The binder covers a mostly helical surface of its target, where exposed hydrophobic and aromatic side chains lie among charged ones. The target is a Streptomyces protein containing an abortive infection protein-like C-terminal domain, and the sequence shown may be just one domain of it.

Target: MDETLHATYDKAVDAGASKAETAVDHLRAAFSEAYGIKPDPSAAYSRAVKAVEAVANPLFLPNAPEPTLGKVRDHLDQGRHKYEMVISDKTGAPADIDAVVARISLLWHGQRDRHEGGSTSAPVTQEVAETAVDTAAILVHWISSGSIRKK

Starting design, a 90-residue minibinder: RRRRRRRRLFRFLMRVLLKLLDEGRIPFPLFLKLHQKLQYVSQSGGATFDDYVEALRDDDDDDDDDVVEEVVEAIKKFAADNKDFDFDDD

Here is the predicted structure of the unmutated complex.
């Protein structure tokens, strides 16, 4: 295999290596737990959330003492007017972050239900786990590539 | 309705990609890129094996071509091996 595949990533990511590696480790585990030979949907979901938190918490909540994906969601939701996507909408203007907030909200709701499930703690289904992992992959990519920027 | 059936091929392909990743045959950034391509195709409903292969090859980064072709060949091999598994002659 040709390691010249933009795969000199060990060297190129030195500046943010520990955050990126933490998100990568979580995301690899999430994919394995969701799509591997021995699926564990609950573990996949948990890892998906942790992957997003690893990149989102330091970017959006750098000064928060106890950052969570829920606090990231609240921050972005309340500050929608302060952020934009690098991709354009159909009018040619930078797209809003509605899709980001919606995806983070989806992941956070499922996590909170598990943690607060005093009445019923329904198991994470395979379909839910797959959705969470797919969603997390998109979010990690957007957040780590600078696709979401402050206006 | 069986929403899960239309993701069966997608899950198979993801398992192949995971195996290649675990074996060190593709790096994780490429794995993520290919996952996004497969996921996009899987949303169309009724996606065929050829649709997925075309999406994997629709790569605007020429540096990946050799590795992508290795992925395509691995997927074809696993698909051929698992067609022997097809006990359902629908």
């Amino acid at each position: 295999m040709d390691e010249t595949l933009h795969a000199t990533y060990d060297k190129a990511v030195d500046a943010g290596a520990s955050k990126a590696e933490t998100a990568v480790d979580h995301l690899r585990a999430a994919f394995s737990e969701a799509y591997g030979i021995k699926p564990d949907p609950s573990a996949a979901y948990s890892r998906a959330v942790k992957a997003v938190e690893a990149v989102a918490n330091p970017l959006f909540l750098p000064n928060a003492p106890e950052p969570t994906l829920g606090k990231v969601r609240d921050h972005l939701d309340q500050g929608r007017h302060k952020y934009e996507m690098v991709i354009s909408d159909k009018t040619g203007a930078p797209a809003d972050i509605d899709a980001v907030v919606a995806r983070i909200s989806l992941l956070w709701h499922g996590q909170r239900d598990r943690h607060e499930g005093g009445s019923t703690s329904a198991p994470v289904t395979q379909e839910v786990a797959e959705t969470a992992v797919d969603t997390a992959a998109i979010l990690v990519h957007w957040i780590s590539s600078g696709s979401i920027r402050k206006k | 309705r069986r929403r899960r059936r239309r993701r069966r091929l997608f899950r198979f392909l993801m398992r192949v990609l995971l195996k290649l990743l675990d074996e060190g045959r593709i790096p994780f950034p490429l794995f993520l890129k290919l996952h996004q391509k497969l996921q996009y195709v899987s949303q169309s409903g009724g996606a065929t094996f050829d649709d997925y292969v075309e999406a994997l090859r629709d790569d605007d980064d020429d540096d990946d071509d050799d590795v992508v072709e290795e992925v395509v060949e691995a997927i074809k091999k696993f698909a051929a091996d698992n067609k022997d598994f097809d006990f359902d002659d629908d």

One side of this surface runs from target Val24 to Tyr35, and the other from Gln126 to His141. The binder faces it with helices 1 and 2. All structures and binding effects here come from computation, not from measurement.

Each mutant is compared with the baseline, the best design so far. Edits always refer to the binder.

## Mutant 1: positions 7, 10 and 11

The edits are p.Arg7Gln + p.Phe10Asn + p.Arg11Tyr, all in helix 1. Arg7 grazes target Glu130, Phe10 rests on target Tyr35, and Arg11 lies against both, forming a salt bridge with Glu130.

The predicted effect is strongly negative. No reliable binding arrangement emerges. Losing positive charge and aromatic packing together may be too much, though no single edit can be blamed.

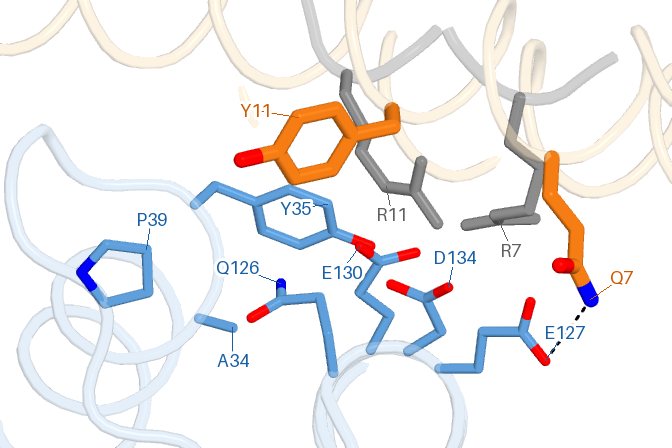
Binder p.Arg7Gln and p.Arg11Tyr near target Tyr35, Glu127 and Glu130, with old side chains gray, new ones orange and target residues blue. These views use one predicted model apiece and draw its polar contacts as dashes; the text follows the consensus of the predictions, so the two can differ.

## Mutant 2: positions 11, 18 and 63

In p.Arg11Trp + p.Leu18Asn + p.Asp63Arg, Arg11 again starts against target Tyr35 and Glu130. Leu18 covers target Phe31, Ser32 and Tyr35, while Asp63 in helix 4 has no lasting contact.

This is expected to hurt greatly, and the binder cannot be placed with confidence. Polar asparagine probably suits the aromatic patch poorly, and tryptophan may be too bulky at 11.

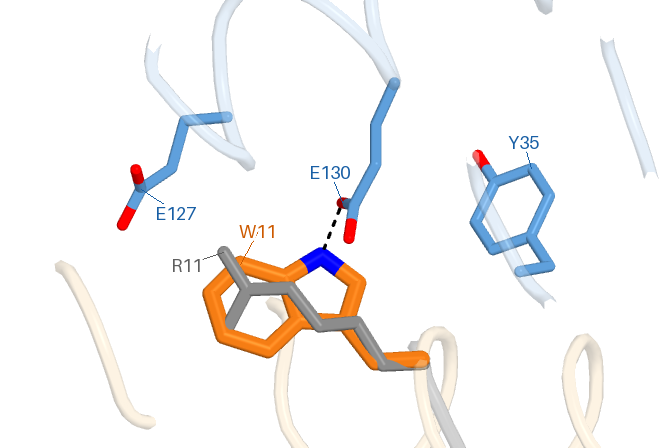
Binder p.Arg11Trp beside target Tyr35, Glu127 and Glu130.

## Mutant 3: positions 4 and 31

Next comes p.Arg4Ser + p.Phe31Glu. Arg4 only brushes target Glu127, whereas binder Phe31, in helix 2, packs against the target's own Phe31.

The calculation strongly disfavors the pair. The complex again has no dependable geometry. Glutamate is the likelier cause, since burying a carboxylate against a phenyl ring strips away water without supplying a polar partner.

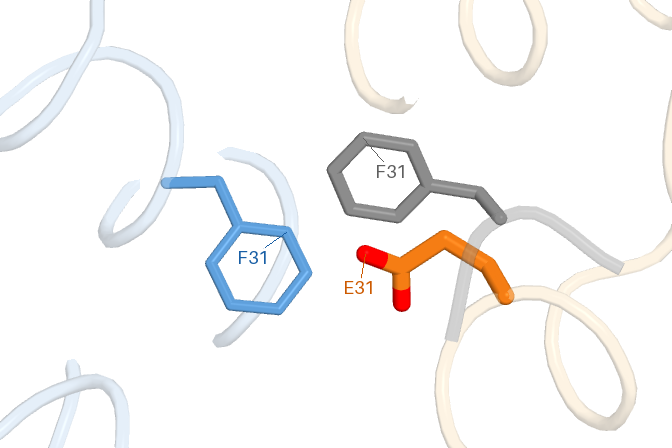
Binder p.Phe31Glu next to target Phe31.

## Mutant 4: positions 4 and 15

Both edits in p.Arg4Lys + p.Arg15Trp replace peripheral arginines. Arg4 skims target Glu127, and Arg15 skims target Tyr35, Gly36 and Ile37.

The predicted effect is negative. Lys4 makes no stable contact, and Trp15 only grazes target Tyr35 and Ile37. Such faint contacts do not explain the loss.

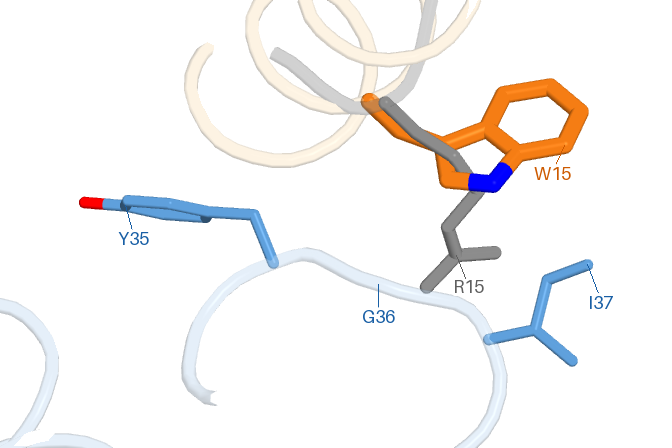
Binder p.Arg15Trp near target Tyr35, Gly36 and Ile37.

## Mutant 5: positions 18 and 21

Helix 1 receives p.Leu18Val + p.Leu21Glu. Leu18 sits on target Phe31, Ser32 and Tyr35, and Leu21 leans on target Arg28.

These edits are expected to help, and they enter the baseline. Val18 still meets target Phe31 and Ser32, while Glu21 keeps the packing on Arg28 and adds a salt bridge. Binder Phe28 also gains contact with target Phe31. Charge pairing is a plausible benefit, but a better fit of the smaller valine could matter too.

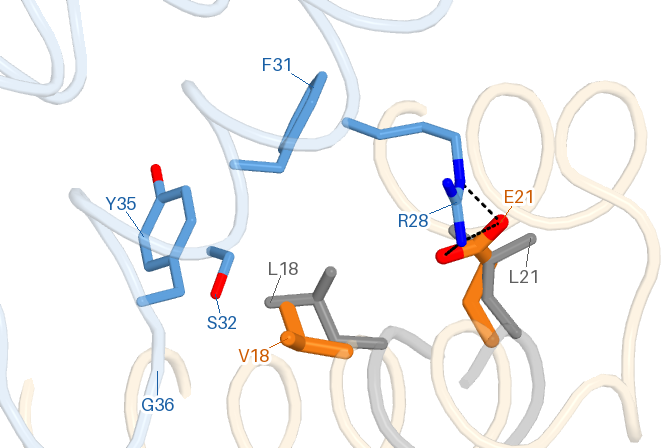
Binder p.Leu18Val and p.Leu21Glu with target Arg28, Phe31, Ser32 and Tyr35.

## Mutant 6: positions 21 and 31

With p.Glu21Asp + p.Phe31Val, two side chains shrink. Glu21 pairs with target Arg28, and binder Phe31 touches target Phe31.

The mutant is favored by the calculation and becomes the baseline. Asp21 retains the salt bridge and adds a hydrogen bond involving backbone with target Arg28. Val31 still packs on target Phe31. Elsewhere, target Tyr35 gains a hydrogen bond from Arg7 and packing from Arg11, so the shorter side chains may let the helices settle better. Position 31 seems to need hydrophobicity more than a ring.

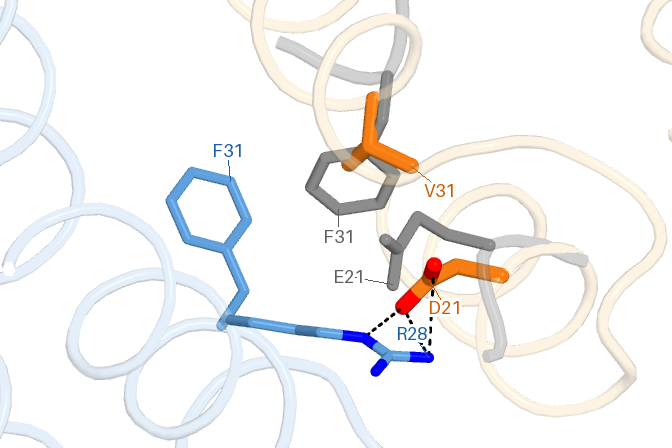
Binder p.Glu21Asp and p.Phe31Val with target Arg28 and Phe31.

## Mutant 7: positions 7 and 35

Consider p.Arg7Ala + p.His35Val. Arg7 now hydrogen-bonds to target Tyr35 and forms salt bridges with Glu130 and Asp134. Binder His35 packs on target Phe31 and Asp134, hydrogen-bonding to the latter.

The predicted effect is large and negative. Ala7 loses touch with the target, and Val35 keeps only target Phe31. The binder shifts: Gln36 engages target His141, while Phe10 leaves target Tyr35 and Gln39 leaves Asp134. Removing polar partners from the acidic patch probably drives the loss.

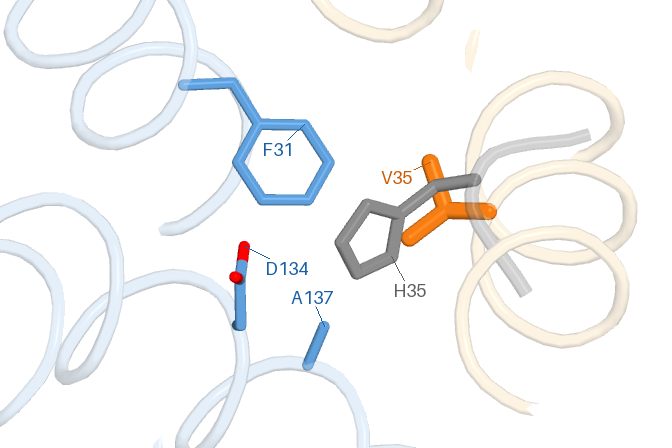
Binder p.His35Val with target Phe31, Asp134 and Ala137.

## Mutant 8: positions 15 and 36

The pair here is p.Arg15Lys + p.Gln36Gly. Arg15 rests on target Tyr35, and Gln36 just reaches target His141.

The calculation is essentially indifferent, so the baseline stays. Lys15 preserves the packing, presumably because it offers a similar aliphatic stem. Gly36 has no lasting contact and Phe10 slips off target Tyr35, apparently at little net cost.

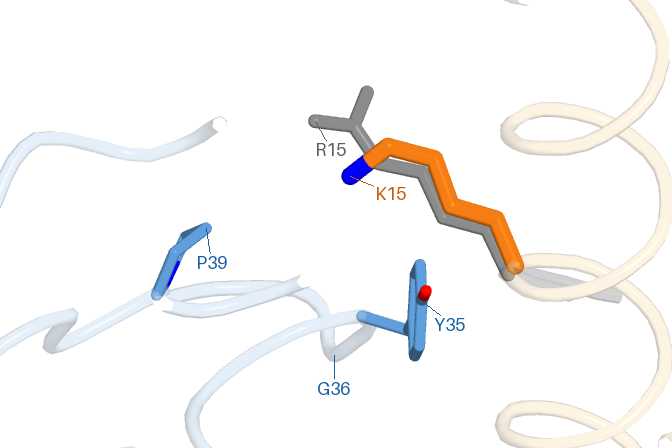
Binder p.Arg15Lys near target Tyr35, Gly36 and Pro39.

## Mutant 9: positions 39, 40 and 78

In p.Gln39Leu + p.Tyr40Ala + p.Phe78Arg, only Gln39 starts with a stable target contact, against Asp134. Tyr40 lies in helix 2 and Phe78 in helix 4.

The predicted effect is positive, and all three edits are carried forward. Leu39 reaches target Ile138 as well as Asp134, and Gln36 settles onto target His141. Ala40 and Arg78 remain off the interface. Leucine against isoleucine suggests added hydrophobic burial, although indirect effects of the other edits remain possible.

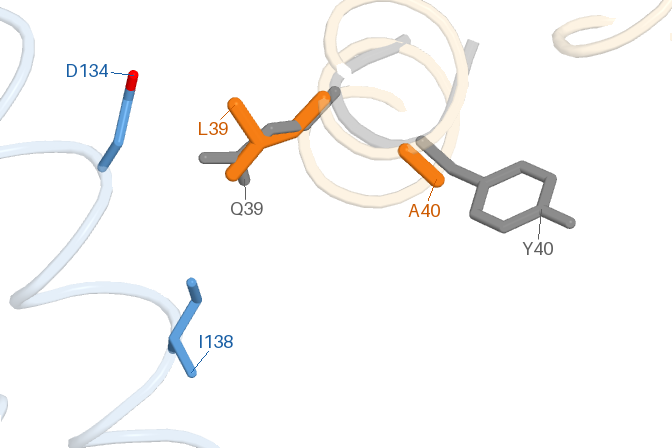
Binder p.Gln39Leu and p.Tyr40Ala with target Asp134 and Ile138.

## Mutant 10: positions 22 and 43

The edits p.Asp22Glu + p.Gln43Glu alter residues in helices 1 and 2 that have no persistent target contact.

The predicted effect is neutral, and neither is kept. The longer Glu22 hydrogen-bonds to target Ser32, while Glu43 finds no partner. A hydrogen bond at the rim may simply replace one to water.

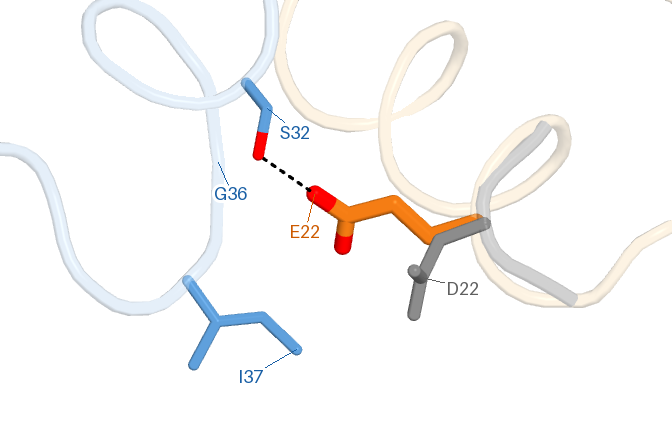
Binder p.Asp22Glu near target Ser32, Gly36 and Ile37.

## Mutant 11: positions 7, 28 and 32

This mutant carries p.Arg7His + p.Phe28Tyr + p.Leu32Ser. Arg7 links target Tyr35, Glu130 and Asp134. Phe28 covers target Val24, Leu27, Arg28 and Phe31, and Leu32 meets target Leu27 and Phe31.

The combination is expected to hurt. His7 turns to target Glu127, Tyr28 keeps the same neighbors, and Ser32 loses contact. Val31 also leaves target Phe31, and Gln36 trades target His141 for a hydrogen bond to the Ala137 backbone. Thinner hydrophobic packing and the lost salt bridges are both plausible causes.

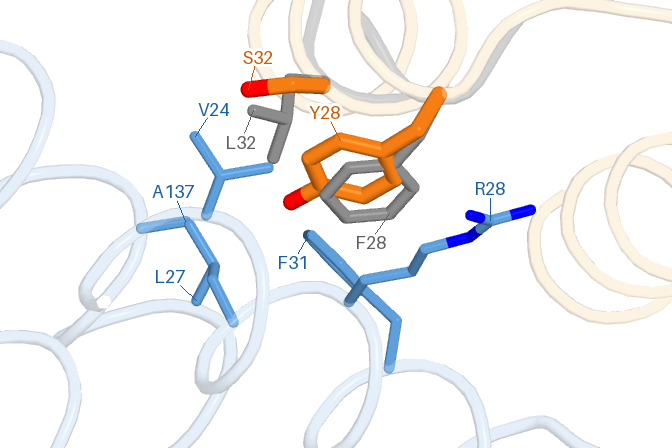
Binder p.Phe28Tyr and p.Leu32Ser with target Val24, Leu27, Arg28, Phe31 and Ala137.

## Mutant 12: positions 53 and 69

Helices 3 and 4 receive p.Val53Ile + p.Glu69Ala. Neither original residue holds a contact with the target.

The calculation finds little difference, leaving the baseline in place. The replacements also stay clear of the target, which probably explains the result.

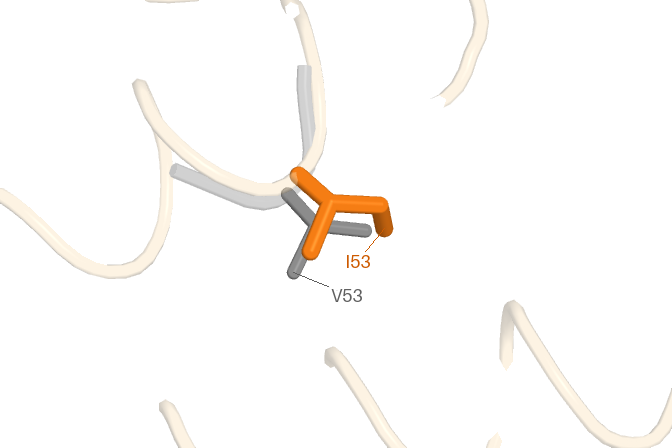
Binder p.Val53Ile, with no target residue close enough to draw.

## Mutant 13: positions 10 and 22

In p.Phe10His + p.Asp22Glu, Phe10 starts against target Asp134, and Asp22 has no regular partner.

The edits are expected neither to help nor to hurt, and are not retained. His10 hydrogen-bonds to target Tyr35 and Asp134, and Glu22 to target Ser32. Meanwhile, Arg7 swaps its salt bridges with target Glu130 and Asp134 for one with Glu127. The gains and losses may cancel.

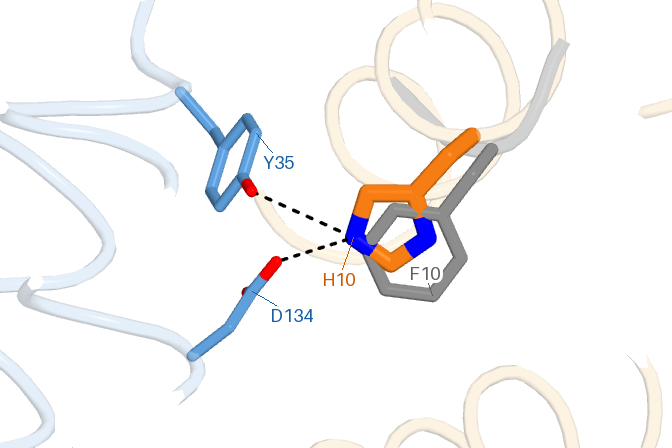
Binder p.Phe10His with target Tyr35 and Asp134, the old binder superimposed on the new pose.

## Mutant 14: positions 11 and 35

Now take p.Arg11His + p.His35Gln. Arg11 packs on target Tyr35 and pairs with Glu130, while binder His35 spans target Phe31 and Asp134.

This mutant is heavily disfavored by the calculation. His11 keeps only a hydrogen bond to target Glu130. Gln35 still touches target Phe31 and hydrogen-bonds to Asp134, but no longer packs on it. Arg7 loses its bridge to target Asp134, Gln36 leaves His141, and Leu39 leaves Ile138. The wider loosening suggests that hydrogen bonds cannot stand in for close packing here.

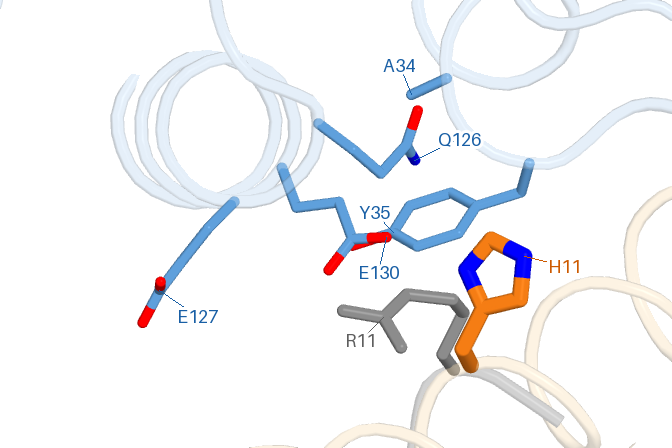
Binder p.Arg11His near target Tyr35, Glu127 and Glu130.

## Mutant 15: positions 21 and 52

The edits are p.Asp21His + p.Tyr52Phe. Asp21 forms a salt bridge with target Arg28, and Tyr52 in helix 3 is off the interface.

The predicted effect is negligible, and the baseline stands. His21 merely grazes target Arg28, and Phe52 gains no contact. The salt bridge therefore looks dispensable, which cautions against crediting it alone for the earlier gains.

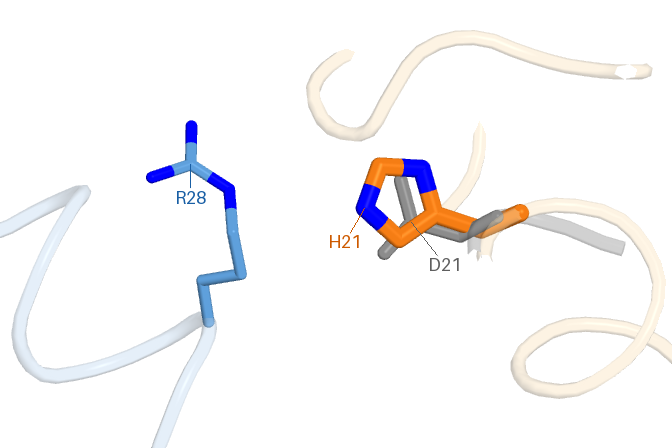
Binder p.Asp21His beside target Arg28.

## Mutant 16: positions 11 and 39

In p.Arg11Val + p.Leu39Phe, Arg11 starts against target Tyr35 and Glu130, and Leu39 against target Asp134 and Ile138.

The calculation rates the mutant about level with the baseline, which is retained. Val11 gives up the salt bridge but still packs on target Tyr35, and Phe39 keeps leucine's partners. Packing may matter more than charge at 11, unless Phe39 offsets a loss.

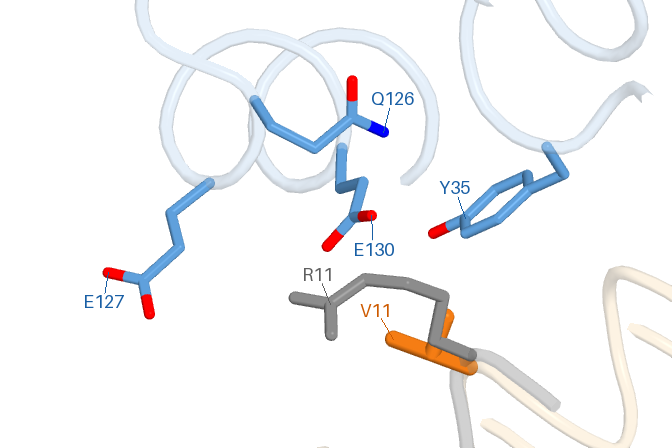
Binder p.Arg11Val near target Tyr35, Glu127 and Glu130.

## The resulting design and its interface

Mutant 9 is the best design overall, with a confidently modelled interface and predicted binding far better than the start's. It carries p.Leu18Val + p.Leu21Asp + p.Phe31Val + p.Gln39Leu + p.Tyr40Ala + p.Phe78Arg.

Final sequence: RRRRRRRRLFRFLMRVLVKLDDEGRIPFPLVLKLHQKLLAVSQSGGATFDDYVEALRDDDDDDDDDVVEEVVEAIKKRAADNKDFDFDDD

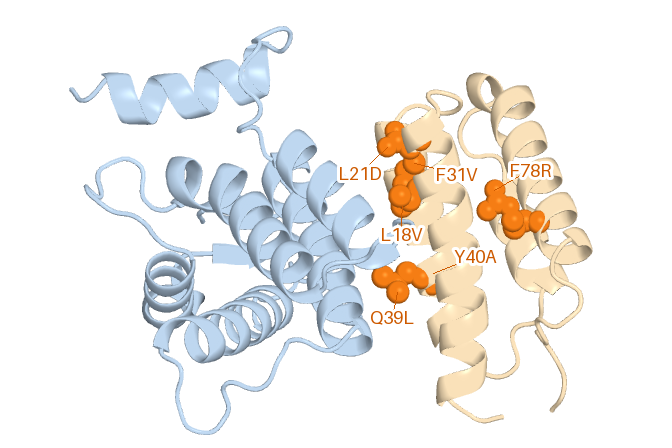
The final complex, with the target pale blue, the binder pale orange and side chains that differ from the start as orange spheres.

The predictions favor a hydrophobic center around target Phe31, supplied by binder Met14, Val18, Phe28, Val31 and Leu32. Valine suffices at 18 and 31, and Phe28 extends the cover to target Val24, Leu27 and Arg28. Leucine at 39, or perhaps phenylalanine, adds packing on target Ile138.

Beside this center, they favor binder Arg7 reaching the target's acidic patch and His35 spanning target Phe31 and Asp134. Every mutant replacing either is disfavored, though always alongside other edits. Binder positions 11 and 15 appear suited to aliphatic packing on target Tyr35, from arginine or valine at 11 and arginine or lysine at 15. An acidic residue at 21 complements target Arg28 but seems optional.

The predictions argue against polar or charged side chains at binder positions 18, 31 and 32, and more tentatively against aromatic rings at 11 and 15. Extra hydrogen bonds at the rim bring no clear predicted gain.